Side-chain preferences of a minibinder against a bacterial toxin 24 domain-containing protein

The target is a bacterial toxin 24 domain-containing protein, possibly a single domain of it, with the sequence: MKNSEYKALHDLPKKTKSTHLLCAANGQQANYDGFALLEPSNTFKVIQNRKGHRRTNCLSYMLFHHKSEKMIRIDLNGKPHEGVATPHVHIFDDQHQNGQHAIPLTNLVNYNCTDEIVTSLMEFLKYNNFEISDITIEQPLI

The starting design is a 64-residue minibinder: MEPLTEDDEELVDRFEEMARRYKREKGRAIFREYVEYRSRWFERNRSRAVVERFIERAERVERQ

In silico complex, binder last:
């Protein structure tokens, strides 16, 4: 998408459909549906991905607009992308080659670069303008 | 009139731009709801100086 389009969607105040979010079990992924508070026809999907064939600590986040339009991916661990080590960010706009260009996560101002599954999910929601004051995030028991 | 950080200035500018868009495209009721939402957001997450700066800009947008 164009950079201006990405910024407009990013800046929309958003809310998750549920206020009780369960993190993905180890090696799995979890999905969280959301919407723009003042434009509820603008829907979003957040993915917490813990899948990894070679490591047990894989962690990444993806935000979609209308389920299929990629906005941003954050890889907290994993392989470097074109020489940019994790943690790194892919932004799916025309200023970042529609997600082909990675930037270090430290380029995101005030982003907490943690790989802890509860804190990192909250940070991803906060960065993407989700209302977080009423959200409880829990780890899976198994 | 306390100086804002560069990051706070950028946030105020971005939220003002969104407020202009809401006023233009969705009308005054949605504009006022957005301004109230972001004013409360600044109260929780930033300083009184940032809140006052945003409110001043939103009042200008409302008059235009």
């Amino acid at each position: 998408m164009k950079n201006s389009e990405y910024k407009a969607l990013h800046d929309l105040p958003k809310k998750t459909k549920s206020t009780h979010l369960l993190c993905a079990a180890n090696g799995q992924q979890a999905n969280y549906d959301g919407f723009a508070l003042l434009e509820p026809s603008n829907t979003f999907k957040v993915i917490q991905n813990r899948k990894g064939h070679r490591r047990t600590n894989c962690l990444s986040y993806m935000l979609f607009h209308h389920k299929s339009e990629k906005m941003i991916r954050i890889d907290l661990n994993g392989k470097p992308h074109e020489g940019v080590a994790t943690p790194h960010v892919h932004i799916f706009d025309d200023q970042h080659q529609n997600g082909q260009h990675a930037i270090p996560l430290t380029n995101l101002v005030n982003y907490n670069c943690t790989d802890e599954i509860v804190t990192s999910l909250m940070e991803f929601l906060k960065y993407n303008n989700f209302e977080i004051s009423d959200i409880t995030i829990e780890q899976p028991l198994i | 009139m306390e100086p804002l950080t560069e990051d706070d200035e950028e946030l105020v500018d971005r939220f003002e731009e969104m407020a202009r868009r809401y006023k233009r495209e969705k009308g005054r009721a949605i504009f006022r709801e957005y301004v109230e939402y972001r004013s409360r957001w600044f109260e929780r997450n930033r300083s009184r100086a940032v809140v006052e700066r945003f409110i001043e800009r939103a009042e200008r947008v409302e008059r235009q």

The site combines nonpolar target residues L12, P13, L37 and L38 with the acidic D11, E39 and E131. From binder helix 1, R14 and M18 meet target D11, while Y22 and K26 meet target E39. From helix 2, Y34 and Y37 rest on target P13. Throughout, target residues are marked as such, and all others belong to the binder. Every structure and binding effect described here is computed rather than measured.

In this model, D7->I + M18->R + Y34->L appears to leave the binder far worse at binding than the starting design, which remains the current lead. Originally, M18 lies against target D11 and L12, Y34 covers target P13 and L38, and D7 only grazes the target. The mutant cannot be placed reliably. A charge beside a leucine and the loss of an aromatic ring could both hurt, but their effects are not separated.

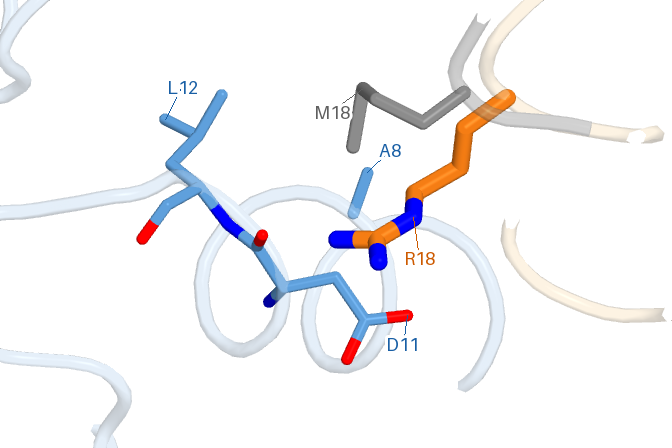
M18->R overlaid on the earlier pose near target A8, D11 and L12, with the old side chain gray, the new one orange and target residues blue. Only one of the repeated predictions is pictured each time, with dashes for its possible hydrogen bonds; the text follows the consensus of the predictions, so the two can differ.

Bearing K26->M + R38->A, the binder is predicted to bind less strongly. In the current lead, K26 contacts target E39 and R38 hydrogen-bonds to the backbone of target D11. The mutant's position is uncertain, although removing two positive charges near acidic residues is a plausible cost.

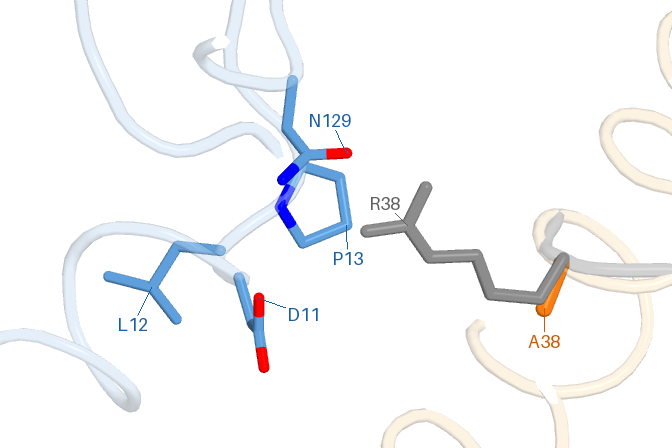
R38->A overlaid on the earlier pose, with target D11, L12, P13 and N129.

The R21->M mutant is expected to bind less tightly than the current lead. R21, on helix 1, only brushes target A8 and E39, and no dependable complex emerges with methionine. Direct contacts explain little, but arginine may attract the nearby glutamate without touching it closely.

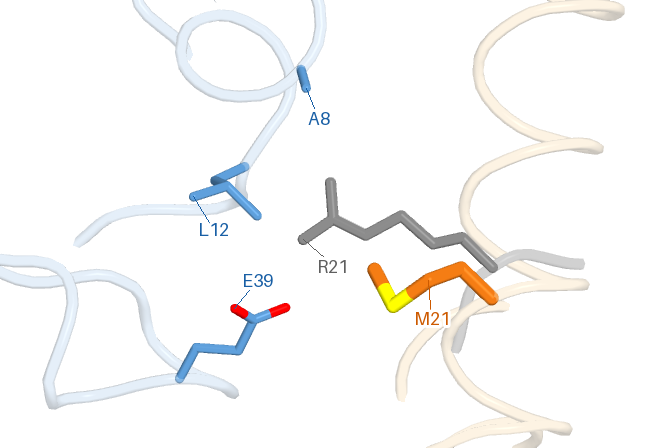
R21->M beside target A8, L12 and E39.

In the model, Y22->F + Y34->F appears to make the binder far better at binding, and this mutant becomes the current lead. Both rings keep their partners, F22 on target L38 and E39 and F34 on target P13 and L38, although the hydrogen bond from position 22 to target E39 disappears. Elsewhere, R14 gains packing against target K7 and F15 against target D11, while E25 comes near the like-charged target E39 and R44 loses its salt bridge to target E131. Shedding a hydroxyl may suit the nonpolar patch, but neither edit can be credited alone.

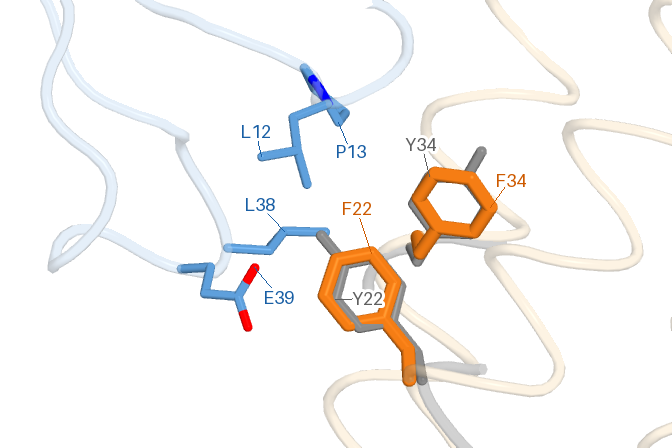
Y22->F + Y34->F with target L12, P13, L38 and E39.

With D7->E + E10->D + I30->F, the binder is computed to bind far less strongly. All three positions are peripheral: on helix 1, D7 skims target V109 and E10 target K7, while I30 on helix 2 just reaches target L38. The mutant has no well-defined placement. Since the charges are conserved, altered reach or the added bulk of phenylalanine may be responsible.

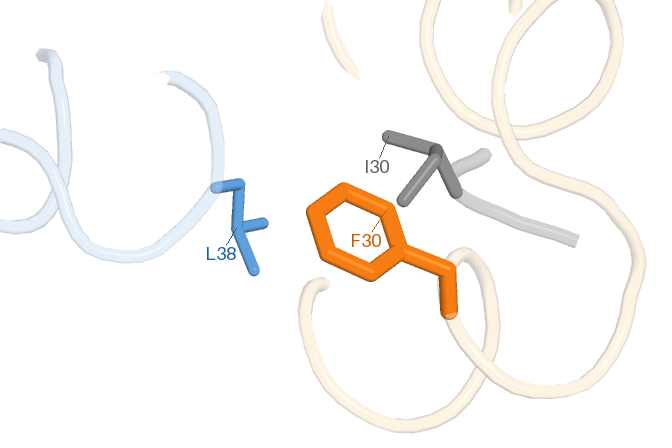
I30->F next to target L38.

The E33->L mutant should, by prediction, bind less tightly than the current lead. Leucine on helix 2 lies against target L38 just as glutamate does, and F22 and Y37 gain nonpolar contacts. However, the salt bridge from K26 to target E39 and the hydrogen bond from Y37 to target E131 are lost, and R14 comes close to the positive charge of target K7. The extra packing apparently fails to repay these polar costs.

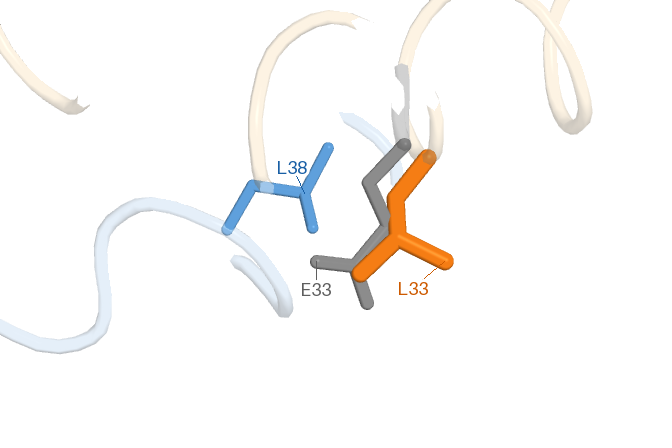
E33->L next to target L38.

As modelled, R14->Q + E33->M leaves the binder far worse at binding. In the current lead, R14 rests against target K7 and forms a salt bridge with target D11, while E33 contacts target L38. The new contacts cannot be assigned with confidence. Neutral glutamine cannot preserve the salt bridge, a likely cost, though the methionine may also contribute.

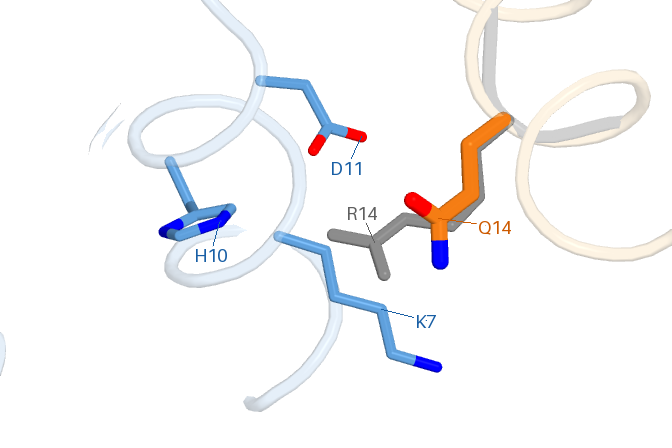
R14->Q overlaid on the earlier pose, with target K7, H10 and D11.

Carrying R21->E + F22->K, the binder is predicted to bind far less strongly. R21 forms a salt bridge with target E39 in the current lead, and F22 lies across target L38 and E39. No reliable arrangement is found for the mutant. Chemistry suggests two penalties: glutamate would repel the former salt-bridge partner, and lysine would cover the target leucine less well than a ring.

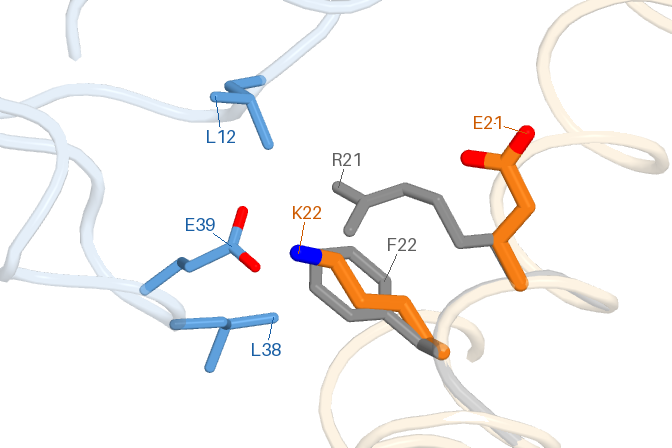
R21->E + F22->K overlaid on the earlier pose, with target L12, L38 and E39.

The R14->Q + F22->Y + Y37->W mutant is expected to bind far less tightly than the current lead. Its placement is unresolved, but it again gives up the charge that pairs with target D11. It also replaces Y37, which sits on target P13 and L37 and hydrogen-bonds to target E131, with a larger ring lacking that hydroxyl. Either change could hurt, and the effect of restoring Y22 is hidden among them.

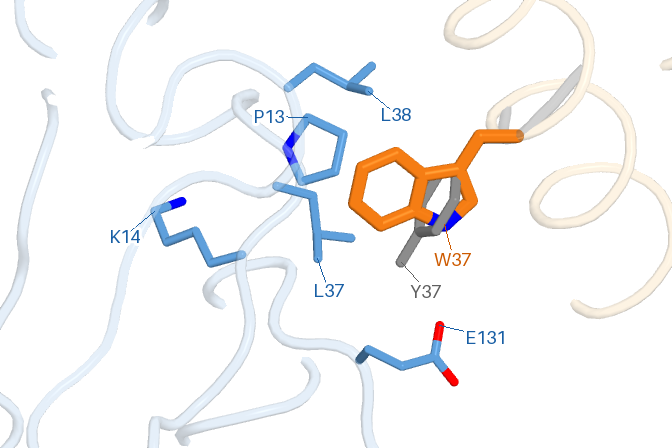
Y37->W overlaid on the earlier pose, with target P13, K14, L37, L38 and E131.

In this model, M18->L appears to leave the binder better at binding, and the edit is carried into the current lead. Methionine contacts target A8, D11 and L12. Leucine keeps the latter two, and neighbouring F22 now also reaches target L12. A branched, less flexible nonpolar side chain may let this part of helix 1 settle more snugly.

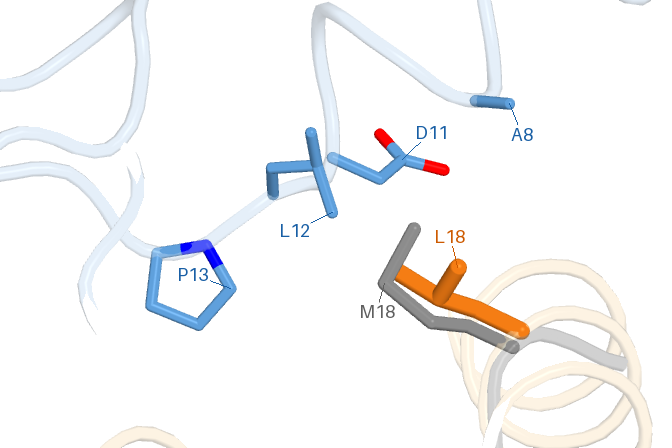
M18->L among target A8, D11, L12 and P13.

Bearing W41->R, the binder is computed to bind far less strongly. W41, on helix 2, makes only a glancing contact with target N129, and the mutant cannot be positioned with confidence. So light a contact does not explain so large a loss. The broad ring may shield nearby surface or support the binder's own fold in a way that arginine cannot.

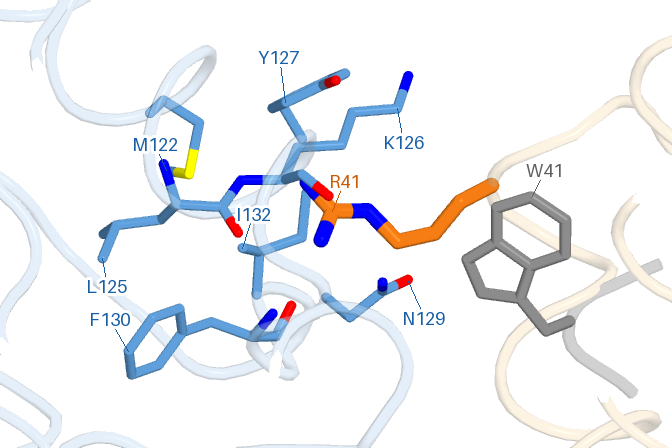
W41->R overlaid on the earlier pose, with target M122, L125, K126, Y127, N129, F130 and I132.

The F34->M mutant is predicted to bind far less tightly than the current lead. F34 covers target P13 and L38, whereas methionine yields no trustworthy complex. Nonpolar character alone thus seems insufficient. Flat aromatic rings often fit well against proline, a reading consistent with the earlier loss in the mutant containing Y34->L.

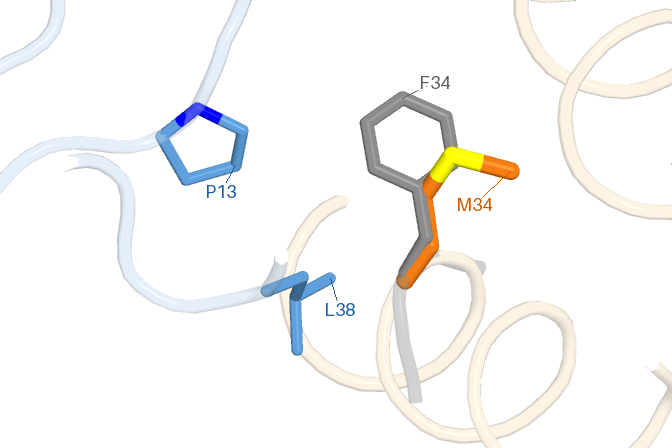
F34->M overlaid on the earlier pose, with target P13 and L38.

In the model, T5->S + W41->R + R46->Y appears to make the binder far worse at binding. T5 and R46 lie in loops, the former without a persistent target contact and the latter just brushing target N110. The mutant's contacts are uncertain. Because W41->R is very damaging by itself, it could account for the result, leaving the loop edits unjudged.

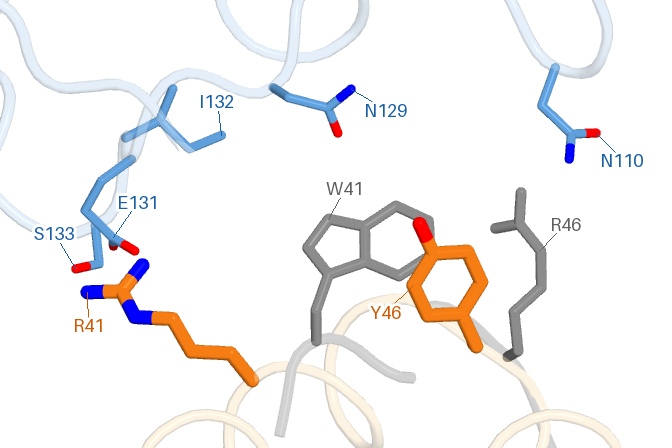
W41->R + R46->Y overlaid on the earlier pose, with target N110, N129, E131, I132 and S133.

With R14->K, the binder is expected to bind far less strongly. Arginine lies along target K7 and pairs with target D11, while the lysine mutant has no clear binding position despite keeping the charge. The longer reach of arginine, or its flat guanidinium group with several hydrogen-bond donors, probably matters here.

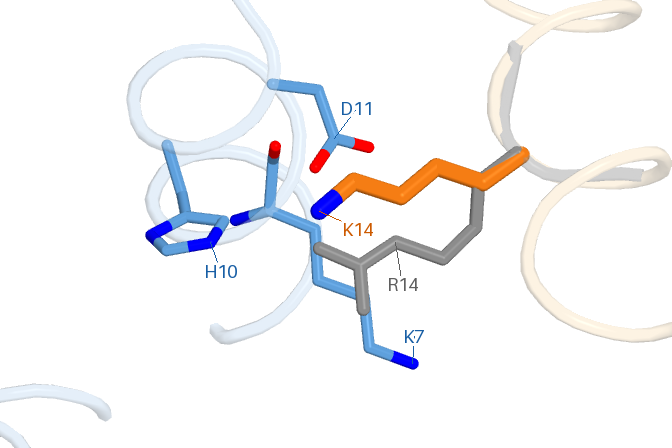
R14->K overlaid on the earlier pose, with target K7, H10 and D11.

The F15->R mutant should, according to the model, bind far less tightly than the current lead. F15, on helix 1, leans on target D11. Arginine could in principle pair with that acid, yet no convincing complex results. The ring may provide a shape, or support for the helix, that a flexible charged chain lacks.

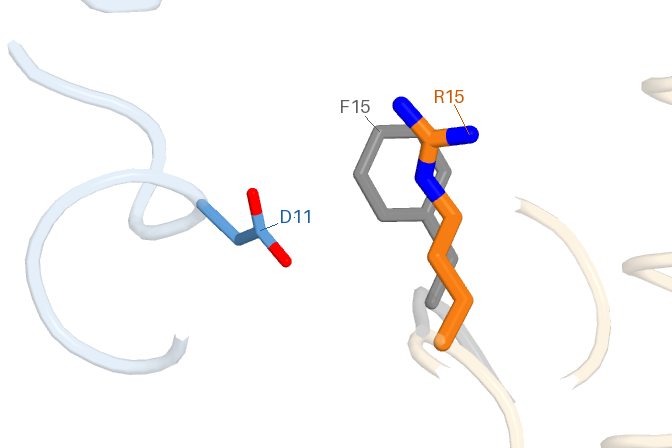
F15->R overlaid on the earlier pose, with target D11.

As modelled, Q64->E leaves the binder about as good at binding as before, and the edit is not kept. Neither side chain makes lasting contact with the target from this C-terminal position. Elsewhere, E10 gains a salt bridge to target K7 and D7 loses its packing against target V109, with no evident net effect.

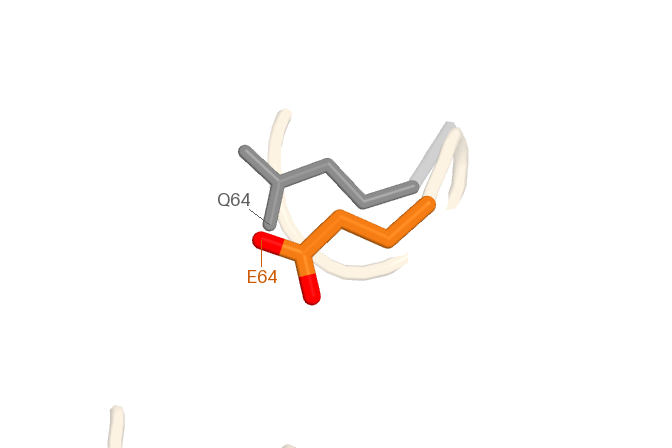
Q64->E, with no target residue close enough to be drawn.

Bearing L18->M + F22->Y + R38->Q, the binder is predicted to bind more strongly, and this mutant becomes the current lead. M18 retains contact with target D11 and L12. Y22 gives up target L12 but stays on target L38 and E39, regaining its hydrogen bond to the latter. Q38 keeps a hydrogen bond to target N129, losing arginine's packing there and its bond to the backbone of target D11. Elsewhere, E10 pairs with target K7, and Y37 adds packing and a backbone hydrogen bond at target E131. Target E39 loses both its unfavorable closeness to E25 and its salt bridge with K26. Since M18->L helps on its own earlier, this gain may depend on the combination or arise despite the return of methionine.

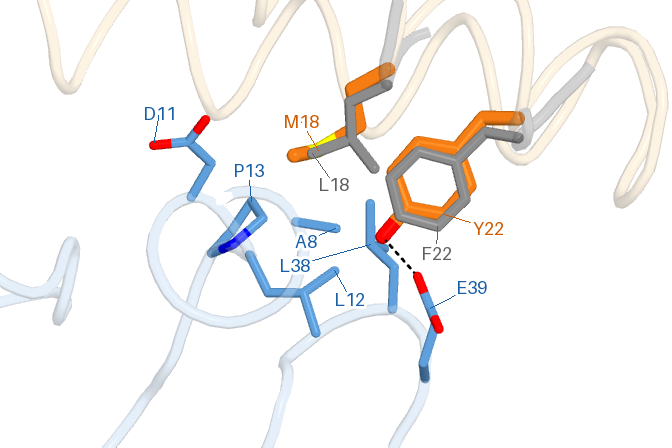
L18->M + F22->Y with target A8, D11, L12, P13, L38 and E39.

This mutant is the best design overall, with a confidently modelled interface and far better predicted binding than the start. With positions 18 and 22 restored, its only net edits are Y34->F + R38->Q, neither of which is tested alone. Its sequence is: MEPLTEDDEELVDRFEEMARRYKREKGRAIFREFVEYQSRWFERNRSRAVVERFIERAERVERQ

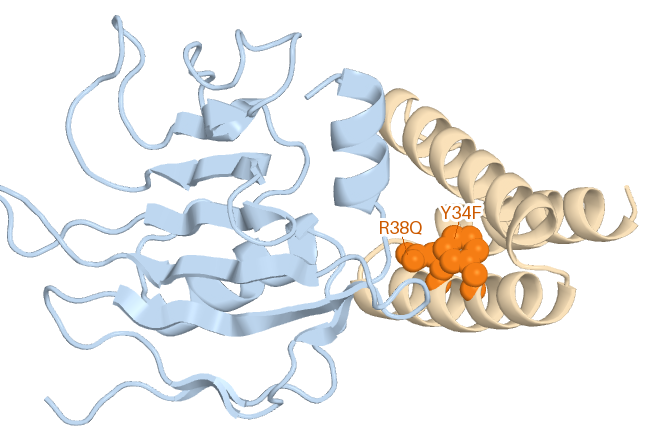
The whole final complex, with the target pale blue, the binder pale orange and the side chains changed by Y34->F + R38->Q as orange spheres.

The predictions favor a binder that covers the target's nonpolar patch with rings and meets the surrounding acids with specific polar groups. On helix 1, this means arginine at 14 and phenylalanine at 15 against target D11, methionine or leucine at 18 against target L12, and arginine at 21 for target E39. Position 22 accepts tyrosine or phenylalanine over target L38 and E39. On helix 2, the favored arrangement has phenylalanine at 34 on target P13 and L38, tyrosine at 37 reaching target E131, and glutamine at 38 bonding to target N129. Tryptophan at 41 lies against target K126 and N129 in the final complex, where R44 also pairs with target E131.

The predictions disfavor arginine in place of the rings at 15 and 41, an aliphatic chain at 34, and removal of the positive charge at 21. They also caution against seemingly safe exchanges: lysine does not stand in for R14, and leucine serves less well than E33 even beside a target leucine.